Biochemist: The target is a DUF503 domain-containing protein from Anaerobium acetethylicum: MVTGTAKITMYAPWVHSLKEKRMIVKSVCAKVRNKFNVSISEVEEQDTHQSIVLGLACVTGDAAFADRVIDHVLNFIEEITEAEIVDVKRELL

The starting nanobody is: QVQLQESGGGLVQAGGSLRLSCAASGSTVIGNTVTWYRQAPGKQREWVATMTKSGSLVYASSVEGRFTLSRDNAKNTVYLQMNSLKPEDTAVYYCNLLVRYRHYWGQGTQVTVSS

Predicted structure:
Amino acid sequence: MVTGTAKITMYAPWVHSLKEKRMIVKSVCAKVRNKFNVSISEVEEQDTHQSIVLGLACVTGDAAFADRVIDHVLNFIEEITEAEIVDVKRELL
Amino acid sequence: QVQLQESGGGLVQAGGSLRLSCAASGSTVIGNTVTWYRQAPGKQREWVATMTKSGSLVYASSVEGRFTLSRDNAKNTVYLQMNSLKPEDTAVYYCNLLVRYRHYWGQGTQVTVSS
């Protein structure tokens, strides 16, 4: 059993309120959960409006497959939002 | 093979300036996120500044107004201009390139600010 995780930091300079940020976070997480069998949520920086930190987890039988799932989710996030990914901290457990 | 080479570090008196360079090969700096970190002895690595894929610039509060990022696309190089240097800026400075969601690091360049 392999658990793939990623902590994804995103930057959204046009966001002016926490309400606007939370709408982006909610939309991104819902779309990711709808397309992929993964867990995803905002895990840090909940009180800032231009920084978004998402936590992602998947469970697989194969480490290489976990890495590919994470890459596909990251690609999808970039397709569905203008917020820019600026850091990815990933681990296989 | 993505490789990064930092340069431009050295010894400088407080209030002085240095310009660090991060030259990339095997990938471009344009279209990829470039981040500077620093690490002082006995401390954890600290984020300093980021140039995003679109070219937006983000700075840590401890350096904002003193440090400036720039890029030379022809030389495939990102610069960190460090002005008004303080002894607390003393550290090894590392460049990081994020390519296809993987981090690539340089070897680091030492910056020492004497009082």
């Amino acid at each position: 059993m392999v658990t793939g995780t990623a902590k994804i930091t995103m930057y959204a300079p046009w966001v002016h309120s926490l309400k606007e940020k939370r709408m982006i976070v909610k939309s991104v997480c819902a779309k990711v959960r709808n397309k992929f069998n993964v867990s995803i949520s905002e895990v840090e920086e909940q009180d800032t409006h231009q920084s978004i930190v998402l936590g992602l987890a998947c469970v697989t039988g194969d480490a290489a497959f976990a890495d590919r799932v994470i890459d596909h989710v990251l690609n999808f996030i970039e397709e569905i939002t203008e917020a820019e990914i600026v850091d990815v901290k990933r681990e296989l457990l | 093979q993505v490789q990064l080479q930092e340069s431009g570090g050295g010894l400088v008196q407080a209030g002085g300036s240095l310009r660090l360079s991060c030259a990339a090969s095997g990938s471009t700096v344009i279209g990829n996120t470039v981040t500077w970190y620093r690490q002082a002895p006995g401390k954890q690595r600290e984020w300093v500044a980021t140039m995003t894929k679109s070219g937006s610039l983000v700075y840590a509060s401890s350096v904002e107004g003193r440090f400036t990022l720039s890029r030379d696309n022809a030389k495939n190089t990102v610069y960190l201009q460090m002005n008004s240097l303080k002894p607390e800026d003393t550290a090894v400075y590392y460049c990081n390139l994020l390519v296809r969601y993987r981090h690539y690091w340089g070897q680091g360049t030492q910056v020492t600010v004497s009082s």

Where do they meet?

Structural biologist: The nanobody covers the target's helical residues D67, D71, L74, N75 and E78, and its strand residues Y11, E84 through V88, and R90. Numbering is sequential along each chain, with no antibody scheme. All structures and outcomes are computed, not measured: each effect comes from comparing scores of predicted interfaces.

Biochemist: In the nanobody's CDR2, S54 hydrogen-bonds to target E84, and in CDR3, R102 forms a salt bridge with target D71. What do S54→E and R102→H do together?

Structural biologist: They are predicted to impair binding greatly, and no reliable pose emerges. Glutamate may repel target E84, while histidine is shorter than arginine and mostly uncharged. Either could be responsible.

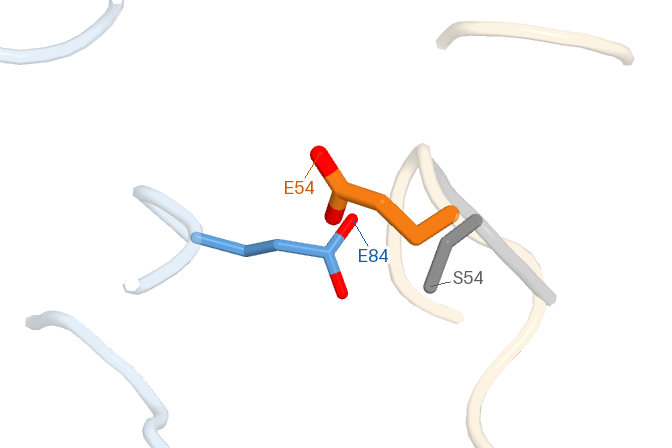
S54→E, laid onto the earlier pose beside target E84, with the old side chain gray, the new one orange and target residues blue. These views use one predicted model apiece and draw its polar contacts as dashes; the discussion ignores those that don't recur across predictions.

Biochemist: S56 in CDR2 only grazes target Y11 and E84. How about S56→T?

Structural biologist: The score is essentially unchanged, so the starting design remains the incumbent. Threonine rests against target Y11, but that contact seems to add little.

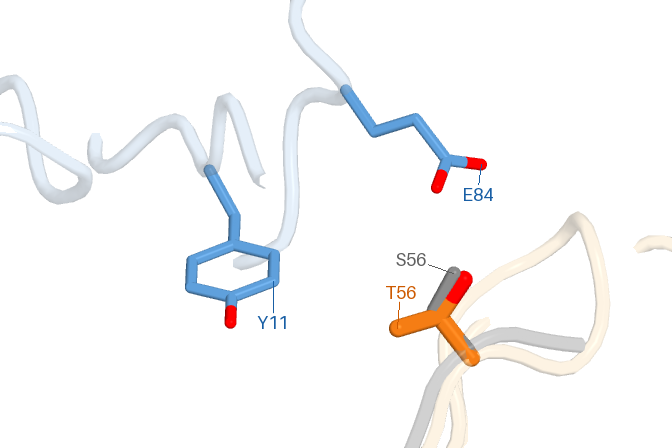
S56→T with target Y11 and E84.

Biochemist: Next are T52→N and Y101→Q. T52 in CDR2 hydrogen-bonds to target E84 and touches V86. Y101 in CDR3 lies against target L74, N75, E78 and V88, with hydrogen bonds to N75, E78 and R90.

Structural biologist: This design is far inferior by the score, and its placement is uncertain. Losing an aromatic ring between helix and strand is a plausible cause, though the replacement at 52 may contribute.

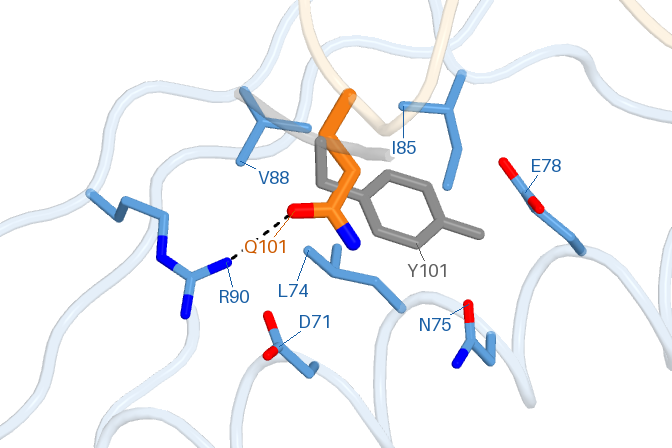
Y101→Q among target D71, L74, N75, E78, I85, V88 and R90.

Biochemist: H103 in CDR3 hydrogen-bonds to target D87 and the backbone of V88. What happens with H103→N?

Structural biologist: The modelled interface improves, and this becomes the incumbent. Asparagine keeps the bond to the target's V88 backbone and gives up D87. Perhaps the smaller amide fits the strand better; the contacts alone don't explain the gain.

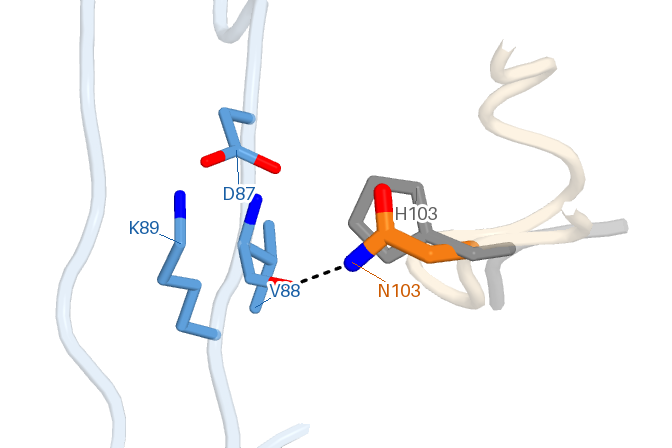
H103→N beside target D87, V88 and K89.

Biochemist: And V58→I with Y101→W? V58 in CDR2 touches target Y11, and Y101 spans target L74, N75, E78, V88 and R90.

Structural biologist: The pair is predicted to improve binding and is carried forward. I58 still meets target Y11. W101 lies against target L74, E78 and now I85, keeping the hydrogen bonds to N75 and R90 but losing the one to E78 and the V88 contact. Binder R102 also loses a salt bridge the previous incumbent made to target D67. The larger ring may fill the space better, though this design cannot separate the replacements.

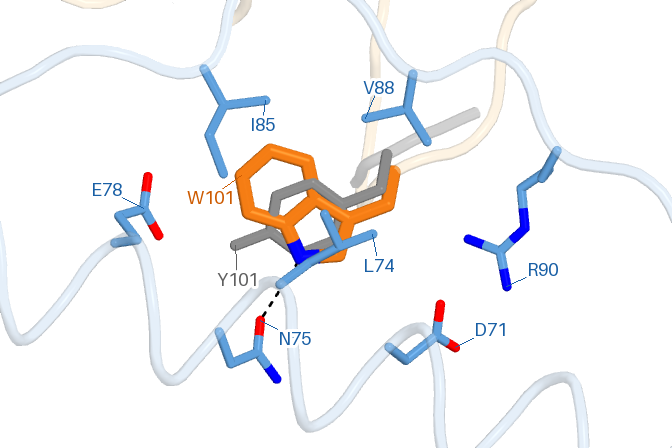
Y101→W among target D71, L74, N75, E78, I85, V88 and R90.

Biochemist: What about W101→Y with R102→K? W101 has those contacts, and R102 pairs with target D71 while lying against R90, despite their like charges.

Structural biologist: The modelled interface deteriorates sharply. Tyrosine recovers most of its earlier contacts, and binder L98 gains target V86 and D87, but K102 holds no stable contact. Since tyrosine was tolerated before, I suspect lysine cannot replace arginine's flat, branched guanidinium group.

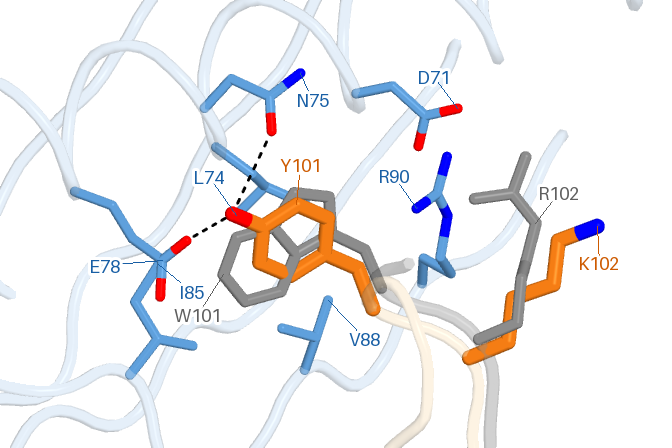
W101→Y and R102→K with target D71, L74, N75, E78, I85, V88 and R90.

Biochemist: T33 in CDR1 touches target V86, and T50 in CDR2 now just brushes it. How do T33→V and T50→I fare?

Structural biologist: That design is superior by the score and takes over as incumbent. Both new side chains rest against target V86. Exchanging hydroxyls for hydrocarbon probably suits this nonpolar spot, though the credit cannot be divided.

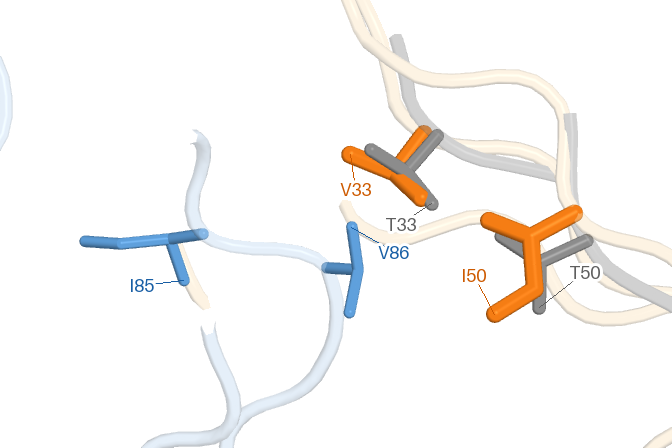
T33→V and T50→I beside target I85 and V86.

Biochemist: Now R102→K with N103→D. R102 contacts target D71 and R90, and N103 bonds to the target's V88 backbone.

Structural biologist: Binding is predicted to suffer severely, with no trustworthy pose. Besides the loss of arginine, aspartate lacks the amide's hydrogen-bond donor and brings negative charge near target D87. Both could matter.

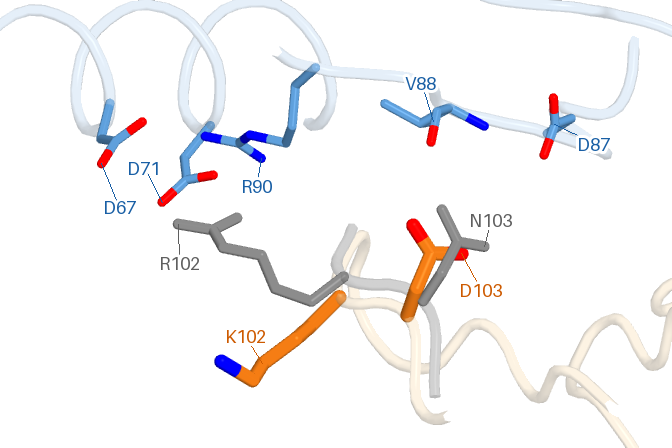
R102→K and N103→D with target D67, D71, D87, V88 and R90.

Biochemist: T52 bonds to and rests against target E84, while R100 in CDR3 scarcely reaches target D71. What of T52→N with R100→P?

Structural biologist: By the score, it is much inferior. Yet N52 keeps the contacts with target E84, and binder R102 gains a salt bridge to D67, while P100 makes no lasting contact. That doesn't explain the drop. Proline may strain CDR3, but asparagine isn't cleared.

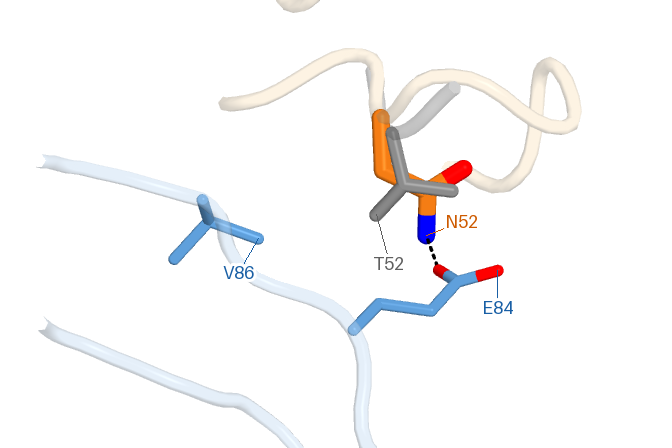
T52→N beside target E84 and V86.

Biochemist: Suppose I58→N, at the contact with target Y11, accompanies N103→D, at the bond to the target's V88 backbone?

Structural biologist: The modelled interface deteriorates greatly, leaving the pose unresolved. Asparagine is probably a poor partner for the target's aromatic ring, and D103 is suspect again, though neither is isolated.

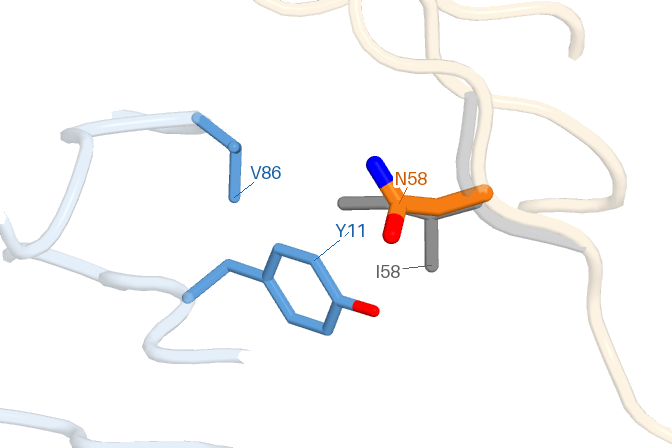
I58→N, laid onto the earlier pose, with target Y11 and V86.

Biochemist: I50 sits against target V86. What does I50→M do alone?

Structural biologist: It is predicted to impair binding, so isoleucine stays. Methionine still reaches target V86, which suggests shape matters as well as hydrophobicity: a compact, branched side chain may fit better than a flexible one.

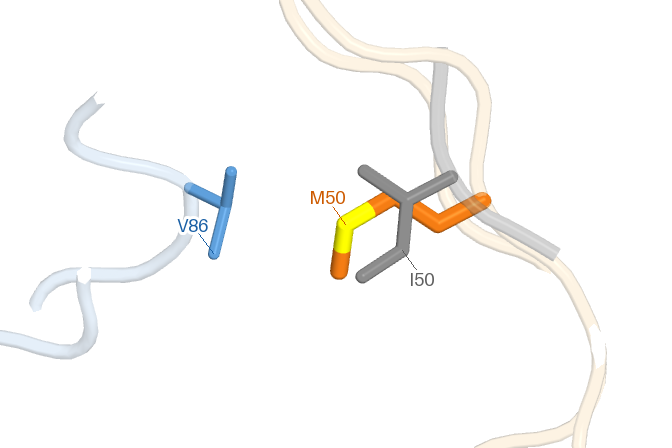
I50→M beside target V86.

Biochemist: S56 and R100 only skim target E84 and D71, respectively. And with S56→G and R100→M?

Structural biologist: The score holds about level, and the incumbent stands. G56 makes no steady contact, and M100 skims target D71 as arginine did. Both side chains look peripheral, so the earlier proline design probably didn't suffer merely from losing R100's charge.

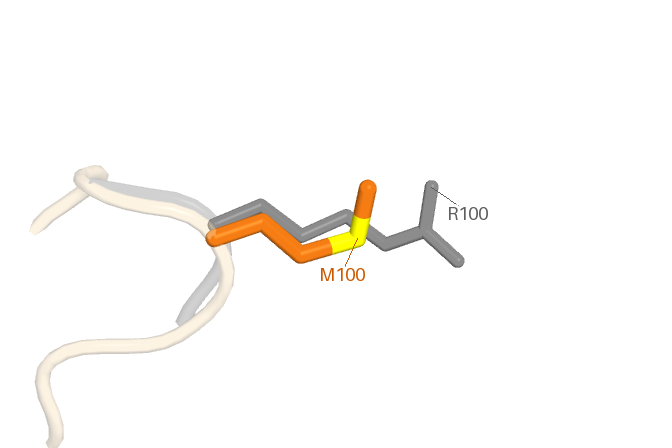
R100→M, with no target residue close enough to be drawn.

Biochemist: Consider I50→T and W101→R. I50 meets target V86, and W101 contacts target L74, N75, E78, I85 and R90.

Structural biologist: A large loss of binding is predicted. T50 still touches target V86. R101 keeps L74 and N75 and pairs with target D71, but sits near the like-charged R90. Binder R102 loses its D71 bridge and R90 packing, and binder L98 loses V88. The new arginine may displace its neighbour while supplying less nonpolar surface, and threonine may add to the cost.

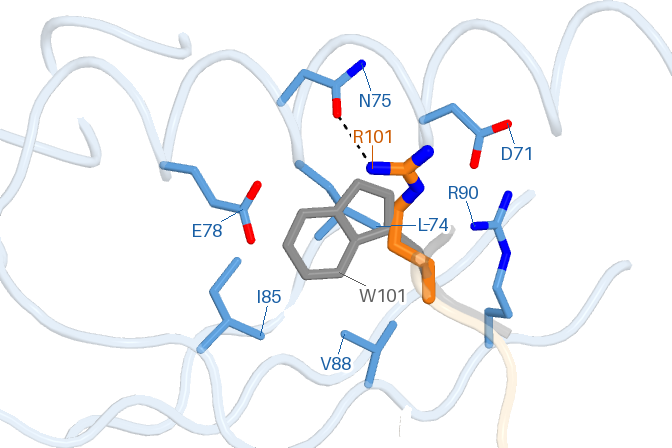
W101→R among target D71, L74, N75, E78, I85, V88 and R90.

Biochemist: I58 rests against target Y11. What about I58→V by itself?

Structural biologist: The modelled interface is about the same, and the incumbent keeps isoleucine. Valine also touches target Y11, so either seems sufficient. This suggests tryptophan supplied the earlier gain from V58→I with Y101→W.

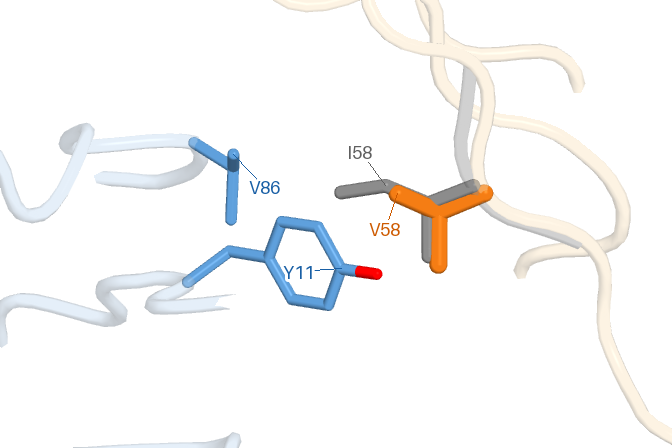
I58→V with target Y11 and V86.

Biochemist: Then V33→I with R102→Y, where V33 touches target V86 and R102 engages target D71 and R90?

Structural biologist: The design is inferior by a wide margin in the score. I33 keeps target V86. Y102 lies against target R90 and hydrogen-bonds to it, but the salt bridge to D71 is gone. That loss is the likelier cause, although crowding at 33 remains possible.

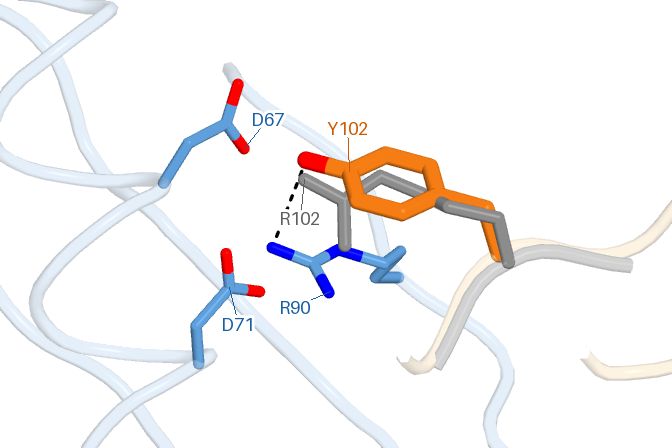
R102→Y with target D67, D71 and R90.

Biochemist: L98 in CDR3 touches target V88, and I58 touches target Y11. How does L98→F with I58→V compare?

Structural biologist: It is inferior by the score. V58 keeps target Y11, and F98 spreads across target I85 through V88. Binder K53 gains a backbone hydrogen bond to target E84, and W101 gains contact with D71. Since I58→V alone was neutral, phenylalanine is the probable cause. The added contacts don't explain that, but its bulk may disturb the fit.

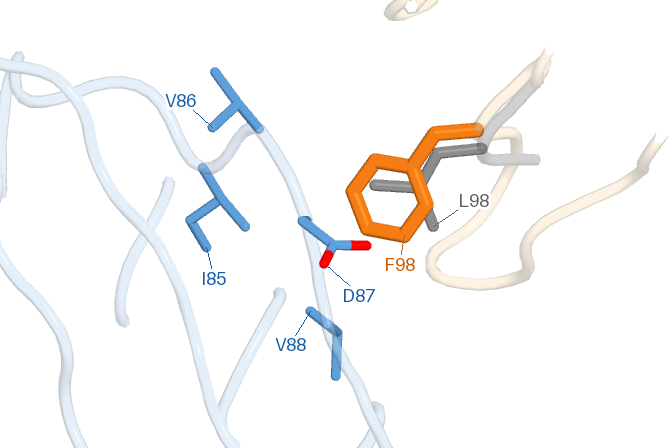
L98→F beside target I85, V86, D87 and V88.

Biochemist: What follows from T52→I and R102→G, given T52's hydrogen bond to target E84 and R102's contacts with target D71 and R90?

Structural biologist: They are predicted to impair binding heavily, and the nanobody has no dependable placement. Isoleucine cannot make the side-chain hydrogen bond, and glycine removes the salt bridge and may loosen the loop. Their shares are unknown.

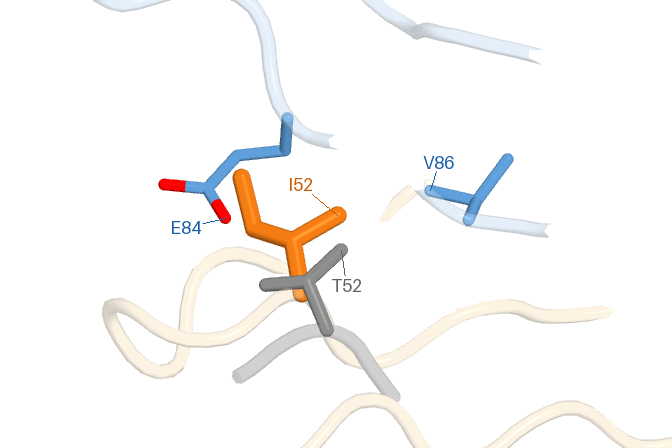
T52→I beside target E84 and V86.

Biochemist: Which design comes out best overall?

Structural biologist: The incumbent carrying T33→V, T50→I, V58→I, Y101→W and H103→N. It is far superior to the start by the score, and its interface is predicted with confidence. Its sequence is: QVQLQESGGGLVQAGGSLRLSCAASGSTVIGNVVTWYRQAPGKQREWVAIMTKSGSLIYASSVEGRFTLSRDNAKNTVYLQMNSLKPEDTAVYYCNLLVRWRNYWGQGTQVTVSS

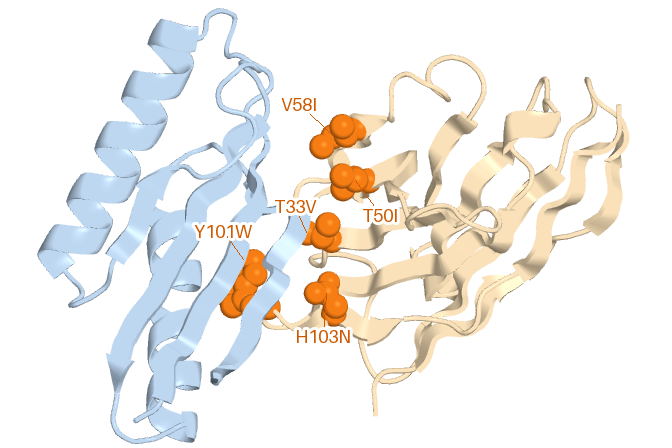
The final complex, with the target pale blue, the binder pale orange and side chains that differ from the start as orange spheres.

Biochemist: So what does this target want from a binder?

Structural biologist: The predictions favor a large aromatic at binder position 101, preferably tryptophan, against target L74, E78 and I85. Next to it they favor arginine at 102, pairing with target D71. Every design that replaced it scored far lower, though each carried another replacement. At 103, asparagine suits the target's V88 backbone.

Along the strands, they favor branched, nonpolar binder residues: V33 and I50 around target V86, L98 against V88, and isoleucine or valine at 58 against Y11. The best design also keeps the small hydroxyl residues T52 and S54 at target E84, and the untested K53 paired with E78. Binder positions 56 and 100 appear more forgiving.

They disfavor methionine at 50 and probably phenylalanine at 98. On the weaker evidence of paired replacements, avoid acids at 54 and 103 near the target's own carboxylates, asparagine or isoleucine at 52, asparagine at 58, proline at 100, and glutamine or arginine at 101.